Mutations in a helical minibinder against a YfcL family protein

An arginine stands out on the target's binding site, its long, charged side chain rising from a stretch of helix rich in glycine. The target was a YfcL family protein from Photobacterium damselae, possibly a single domain of it, and the binder was a 94-residue minibinder that met it with two helices. All structures and outcomes here were predicted computationally, and none was tested by experiment.

Target sequence: MTIQEFEETLLQYIDDSIDTATDDELFAGGYLRGHISLAASNFIFNSQEELFIGIHSSLVNSKSELSPGDFLLVMKYFDELTLSLRDR

Starting binder sequence: SEEEEISEEQIEALRKAIKRLEEAIEKQKEFIEEKEEEIEELEEELEVETDEGGEEYREKLQAIPDLKFLIENHEEYIEKLEEAIKEVKEELAQ

The predicted pose of the binder on its target:
């Protein structure tokens, strides 16, 4: 699976989750979706793990944009996504 | 059909789902507006900048396409949320 195809898999996970998402997950999913695409567009990654690290860095660099509580919601959702999709 | 009715509990759950999805759309629109304002500010700063070879100038130039990319993704997520609302409304209408 290419990194571009894996990025699409990450975005699809978020979109497929909408039907069962809580309010917090809908917010976090939409925010994370943007940062997944941004990280993937700005860098070249040679592995899925490198992409996850790049997304994490993108979120941390934008931390001040969110309240502390909202940032924790995004990071929680990112962790769940990572656990669900790692090694795909 | 007049023979098919959904319970008051199902109707209320479906309405709550629509409200939740509509609130998510509004939050995405707020992010888009914030990013659009950031782009306008950057464009004004770039127009008056005299040191076009400087690191700050280059960072502002790169930030605009990054912000546009974020906006496009928030718009796409809104489309997915609207599709979800449509599905719930179709269930309510039966």
């Amino acid at each position: 699976m290419t990194i571009q195809e894996f990025e699409e898999t990450l975005l699809q996970y978020i979109d497929d989750s909408i039907d069962t998402a809580t309010d917090d997950e809908l917010f976090a999913g939409g925010y994370l979706r943007g940062h997944i695409s941004l990280a993937a567009s700005n860098f070249i990654f040679n592995s899925q793990e490198e992409l996850f690290i790049g997304i994490h860095s993108s979120l941390v660099n934008s931390k001040s944009e969110l309240s502390p509580g909202d940032f924790l919601l995004v990071m929680k959702y990112f962790d769940e996504l990572t656990l669900s999709l790692r090694d795909r | 059909s007049e023979e098919e009715e959904i319970s008051e509990e199902q109707i209320e759950a479906l309405r709550k789902a629509i409200k939740r999805l509509e609130e998510a759309i509004e939050k995405q629109k707020e992010f888009i507006e914030e990013k659009e304002e950031e782009i306008e500010e950057l464009e004004e700063e770039l127009e008056v900048e005299t040191d076009e070879g400087g690191e700050e100038y280059r960072e502002k130039l790169q930030a605009i396409p990054d912000l546009k990319f974020l906006i496009e993704n928030h718009e796409e997520y809104i489309e997915k949320l609207e599709e979800a609302i449509k599905e719930v409304k179709e269930e309510l209408a039966q």

The starting design served as the first lead, and all mutations were made in the binder. The variant F69L/E76R was predicted to bind far worse. On the binder's second helix, Phe69 had rested against target Ser37, Leu38 and Ser41, while Glu76 had formed a salt bridge with target Arg33. The variant could not be placed reliably on the target. A smaller hydrophobic side chain and a positive charge facing Arg33 were both plausible causes, and their effects could not be separated.

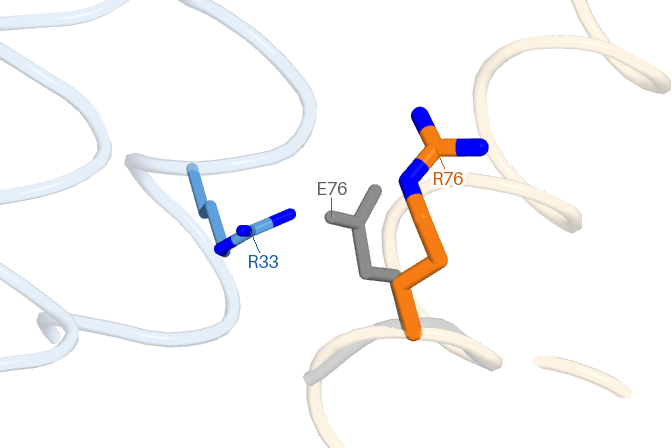
E76R near target Arg33, overlaid on the earlier pose, with the old side chain in gray, the new one in orange and the target in blue. Each close-up shows one of several predicted models, with close polar atoms joined by dashes; the description keeps to bonds found in a majority of the models.

K80P ranked far lower than the current lead. Binder Lys80 had lain against target Asp15, and with proline no dependable binding mode emerged. Proline cannot donate a backbone hydrogen bond, so it probably disturbed the second helix, which supplied much of the interface.

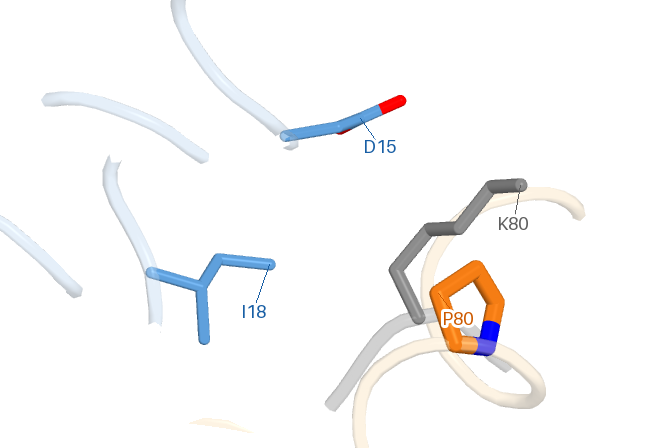
K80P overlaid on the earlier pose, with target Asp15 and Ile18.

Q28L/E76Y was computed to be strongly unfavorable. Gln28, on the binder's first helix, had only grazed target Leu26, Phe27 and Gly30, and the variant's position on the target was uncertain. Tyrosine could not replace the charge that binder Glu76 offered to target Arg33, although the new leucine may also have contributed.

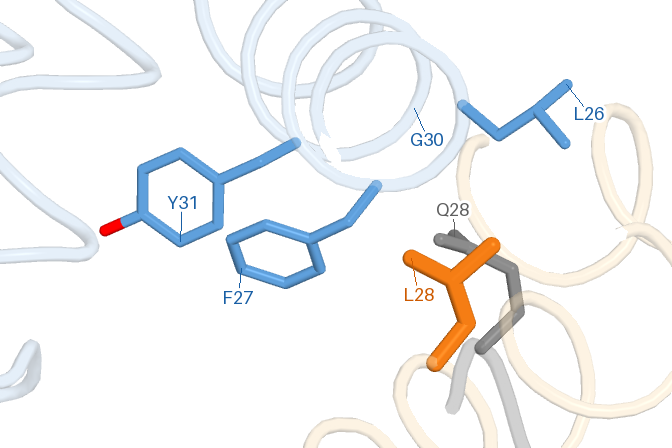
Q28L with target Leu26, Phe27, Gly30 and Tyr31.

K27L/E76H was expected to reduce affinity greatly. Binder Lys27 had made no consistent contact, whereas histidine at position 76 removed the acidic partner of target Arg33. No reliable complex was obtained. All three replacements of binder Glu76 had thus fared badly, suggesting that the salt bridge mattered, though each came with a second mutation.

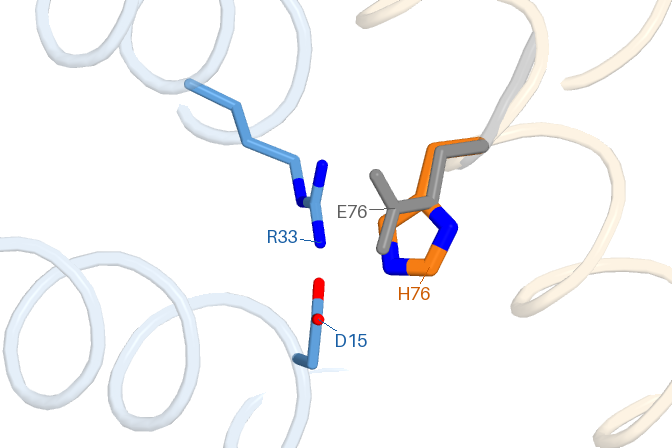
E76H overlaid on the earlier pose, with target Asp15 and Arg33.

L70I was predicted to bind far worse. Leu70, on the binder's second helix, had fitted against target Gly34 and Leu38, and its isomer left the binding mode unresolved. Isoleucine is similarly hydrophobic but branches closer to the backbone, so side-chain shape appeared to matter over this glycine.

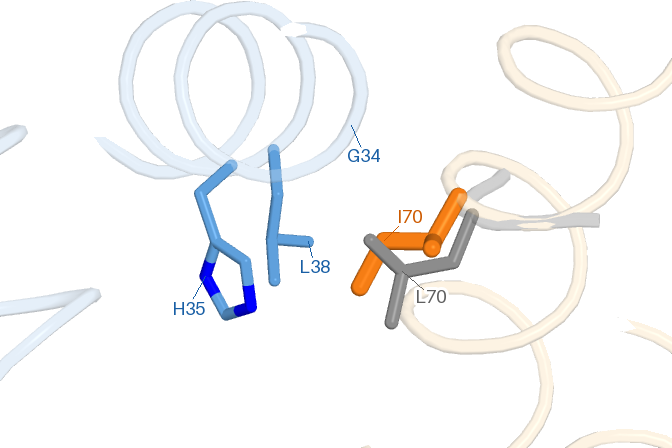
L70I overlaid on the earlier pose, with target Gly34, His35 and Leu38.

D66Y ranked far lower. Asp66, on the binder's second helix, had touched target Leu38 and formed a hydrogen bond with target Asn42. Tyrosine touched both but lost the bond. On the other helix, binder Phe31 lost contact with target Phe27, and binder Glu23 and Glu38 no longer sat close to acidic target residues. The bulky ring may have shifted the binder, at a cost greater than any relief from repulsion.

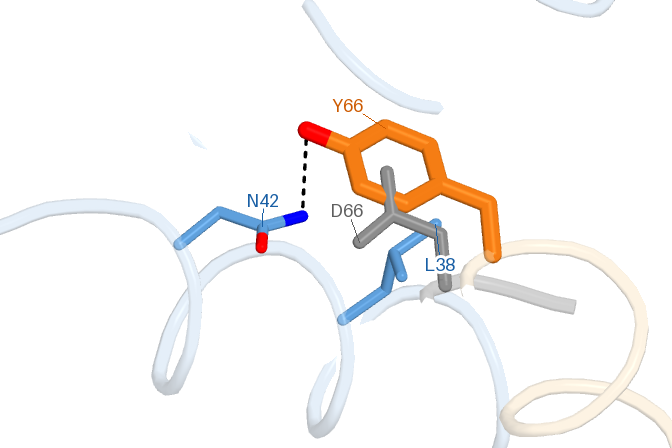
D66Y with target Leu38 and Asn42.

L70M/E87G was computed to be highly unfavorable, and gave no trustworthy pose. Methionine replaced the branched leucine over target Gly34 and Leu38 with a longer, flexible chain. Glycine removed an acid that had lain near target Asp19, but it also tends to weaken helices. Either mutation could have been responsible.

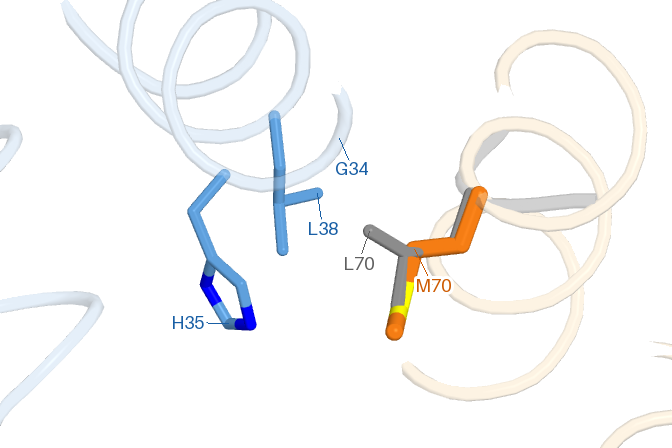
L70M overlaid on the earlier pose, with target Gly34, His35 and Leu38.

K35A was expected to reduce affinity sharply. Lys35, on the binder's first helix, had formed a salt bridge with target Glu65, and the alanine variant could not be positioned with confidence. Binder Glu34 and Glu38 also lay near that target glutamate, so the lysine probably offset repulsion within an otherwise acidic cluster.

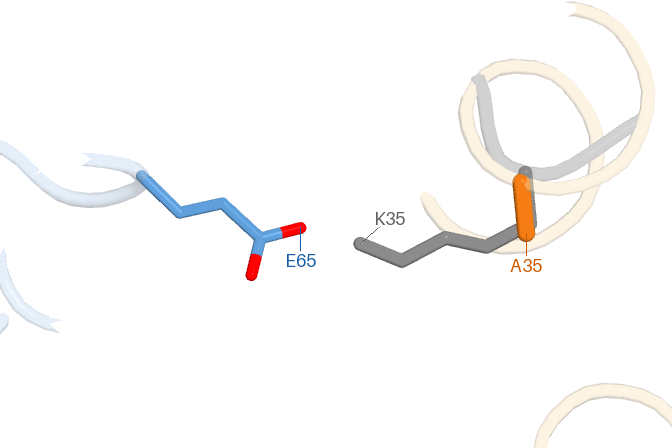
K35A overlaid on the earlier pose, with target Glu65.

A24I/K80T was predicted to bind much worse. Binder Ala24 had sat against target Leu26, and binder Lys80 against target Asp15, but the new contacts could not be established. Isoleucine may have crowded a close approach, and both new residues are beta-branched and less suited to helices. Neither mutation was examined alone.

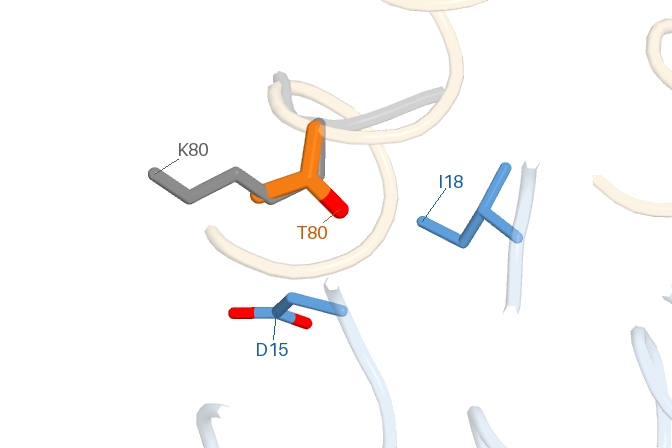
K80T overlaid on the earlier pose, with target Asp15 and Ile18.

Y77R ranked far below the current lead. Tyr77, on the binder's second helix, had covered target Ile18, Gly29, Gly30 and Arg33 and formed a hydrogen bond with the backbone of target Leu26. Arginine yielded no credible pose. Glycines leave an exposed surface on which a flat ring can lie, and a flexible cation beside target Arg33 was probably a poor substitute.

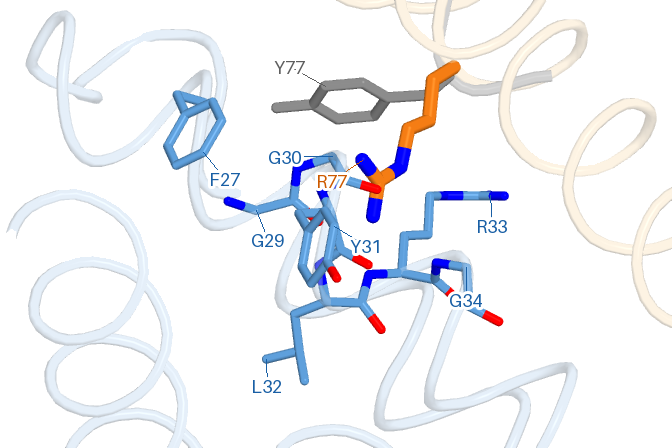
Y77R overlaid on the earlier pose, with target residues including Gly29, Gly30 and Arg33.

K27M/K80E ranked about level with the current lead and was not retained. Binder Met27 gained a contact with target Phe27, while binder Glu80 still touched target Asp15 but brought a like charge next to it. A hydrophobic gain may have cancelled an electrostatic penalty, or both effects may have been small.

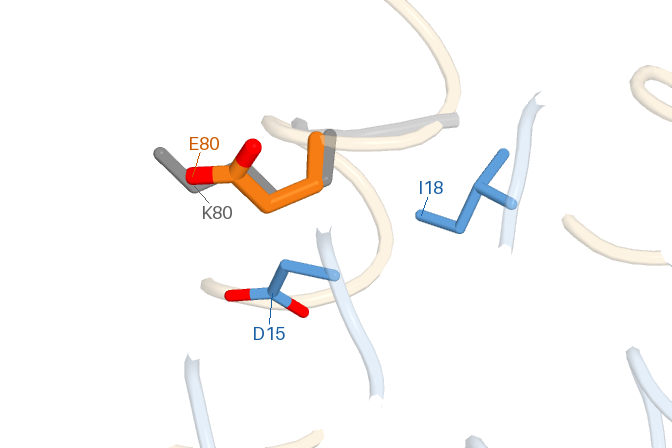
K80E with target Asp15 and Ile18.

R20T was predicted to bind better and became the current lead. Arg20, on the binder's first helix, had contacted target Thr22, Asp23 and Leu26, with a salt bridge to Asp23. Threonine kept only the contact with Asp23, now with a hydrogen bond, and binder Tyr77 additionally reached target Ile14. The shorter side chain may have let the binder settle differently, although the contacts did not fully explain why giving up a salt bridge helped.

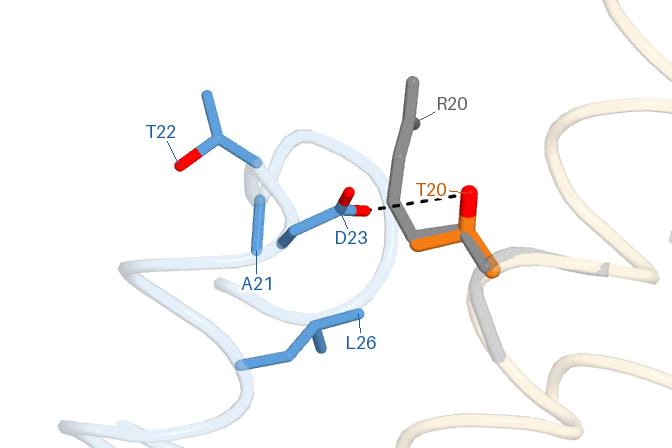
R20T with target Ala21, Thr22, Asp23 and Leu26.

On the R20T background, K35F/L70A was computed to be very unfavorable. It removed the charge paired with target Glu65 and most of the side chain lying over target Gly34 and Leu38, leaving no well-defined complex. Both binder positions had been sensitive to single mutations, so either loss might have sufficed.

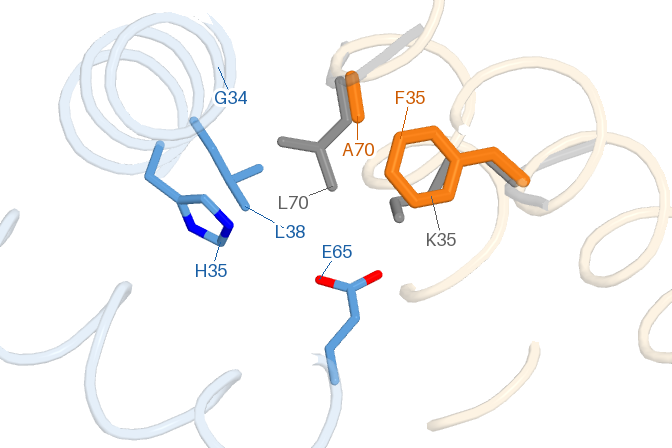
K35F/L70A overlaid on the earlier pose, with target Gly34, His35, Leu38 and Glu65.

Y77L was expected to reduce affinity substantially. In the current lead, binder Tyr77 touched target Ile14, Ile18, Gly30 and Arg33 and bonded to the backbone of target Leu26. Leucine, which lacks both ring and hydroxyl, gave no reliable placement, suggesting that hydrophobicity alone was insufficient here.

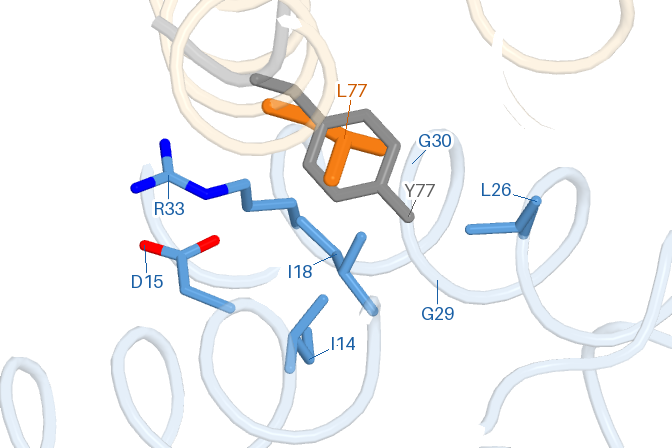
Y77L overlaid on the earlier pose, with target residues including Ile14, Ile18, Leu26, Gly30 and Arg33.

E87D left predicted binding essentially unchanged and was not carried forward. Glu87, on the binder's second helix, had been near the like-charged target Asp19, whereas the shorter aspartate made no persistent contact. Any repulsion at this edge of the site was therefore probably weak.

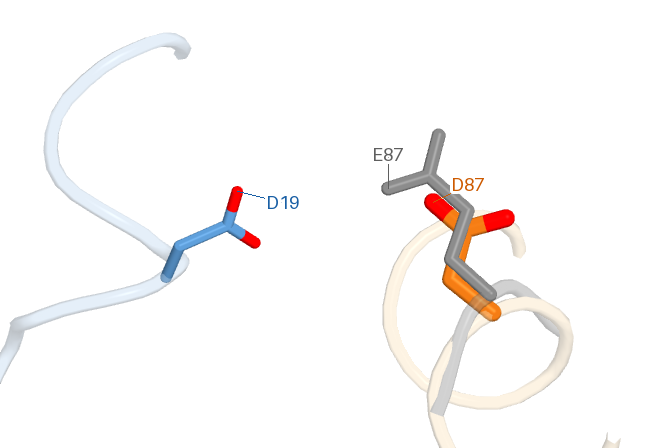
E87D with target Asp19.

F31W/N73S ranked higher and became the current lead, with R20T retained. On the binder's first helix, Trp31 met target Phe27 and Tyr31, as phenylalanine had. On the second, Asn73 had formed hydrogen bonds with target Arg33 and Ser37, whereas Ser73 bonded to the backbone of target Gly34. Binder Tyr77 regained contact with target Gly29, and binder Thr20 lost its hydrogen bond to target Asp23. The larger ring may have covered the aromatic patch more fully, and serine may have allowed a closer approach to the glycine, but neither could be credited alone.

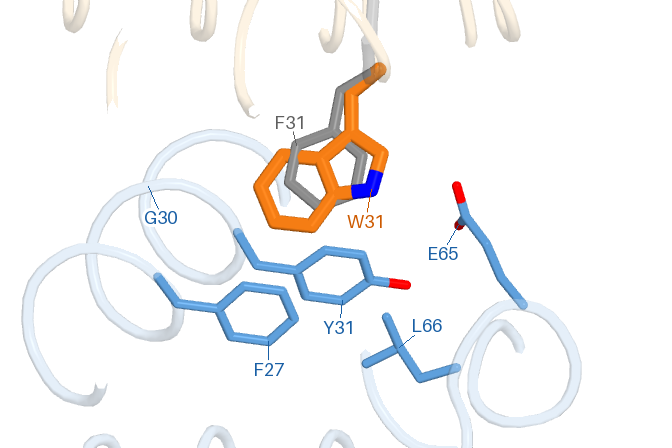
F31W with target Phe27, Gly30, Tyr31, Glu65 and Leu66.

Y77R, introduced into this new lead, was predicted to bind far worse. The tyrosine had spanned target Ile14, Ile18, Gly29, Gly30 and Arg33 while keeping its bond to the Leu26 backbone, and arginine again left the pose undetermined. The gains elsewhere had apparently not made the ring dispensable.

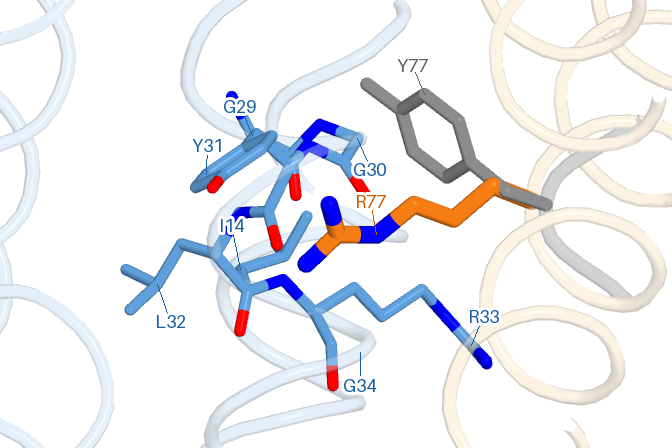
Y77R overlaid on the earlier pose, with target residues including Ile14, Gly29, Gly30 and Arg33.

K35Y/K80L ranked far lower and was discarded. Binder Tyr35 formed a hydrogen bond with target Glu65 in place of the salt bridge, and binder Leu80 touched target Ile18 as well as Asp15. Binder Thr20 recovered its bond to target Asp23, while binder Tyr77 lost target Ile14. As with K35A, losing the positive charge in the acidic cluster was a likely cause, although K80L could not be excluded.

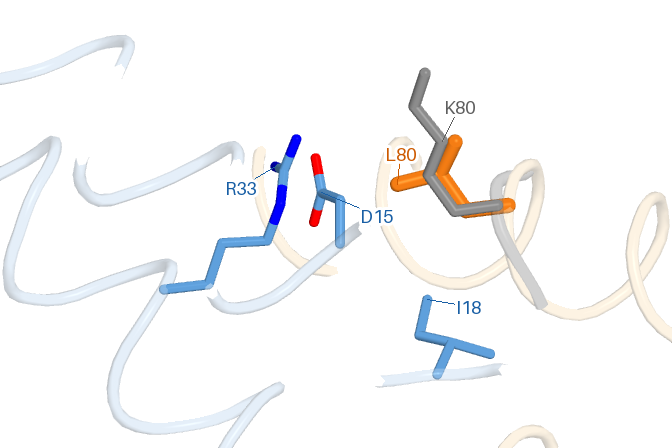
K80L with target Asp15, Ile18 and Arg33.

The best design overall carried R20T/F31W/N73S. It ranked far higher than the starting design, and its interface was predicted with confidence.

Final binder sequence: SEEEEISEEQIEALRKAIKTLEEAIEKQKEWIEEKEEEIEELEEELEVETDEGGEEYREKLQAIPDLKFLIESHEEYIEKLEEAIKEVKEELAQ

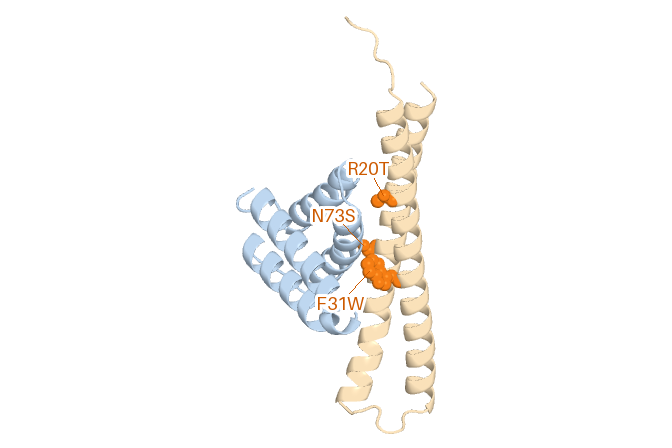
The final complex, with the target in pale blue, the binder in pale orange and the side chains changed by R20T/F31W/N73S as orange spheres.

Taken together, the predictions favored a binder that fitted closely over the target's glycine-rich helix. At the center were binder Tyr77, with its ring over target Gly29 and Gly30 and a hydrogen bond to the Leu26 backbone, and binder Leu70, whose shape appeared to suit target Gly34 and Leu38. Around them, the predictions favored complementary polar groups: a positive charge at binder position 35 for target Glu65, a small hydrogen-bonding residue at 66 for target Asn42 and, on less direct evidence, an acid at 76 for target Arg33. Predicted binding improved with threonine at 20 beside target Asp23, and with the combination of tryptophan at 31, against target Phe27 and Tyr31, and serine at 73, against the target backbone.

The changes to avoid in the binder, according to the predictions, were replacing Tyr77 with a nonaromatic residue, reshaping Leu70 even conservatively, removing the charge of Lys35, placing a bulky ring at 66 and putting proline in the second helix. Shortening the acid at 87 was tolerated, as was K27M/K80E, but neither was expected to enhance affinity.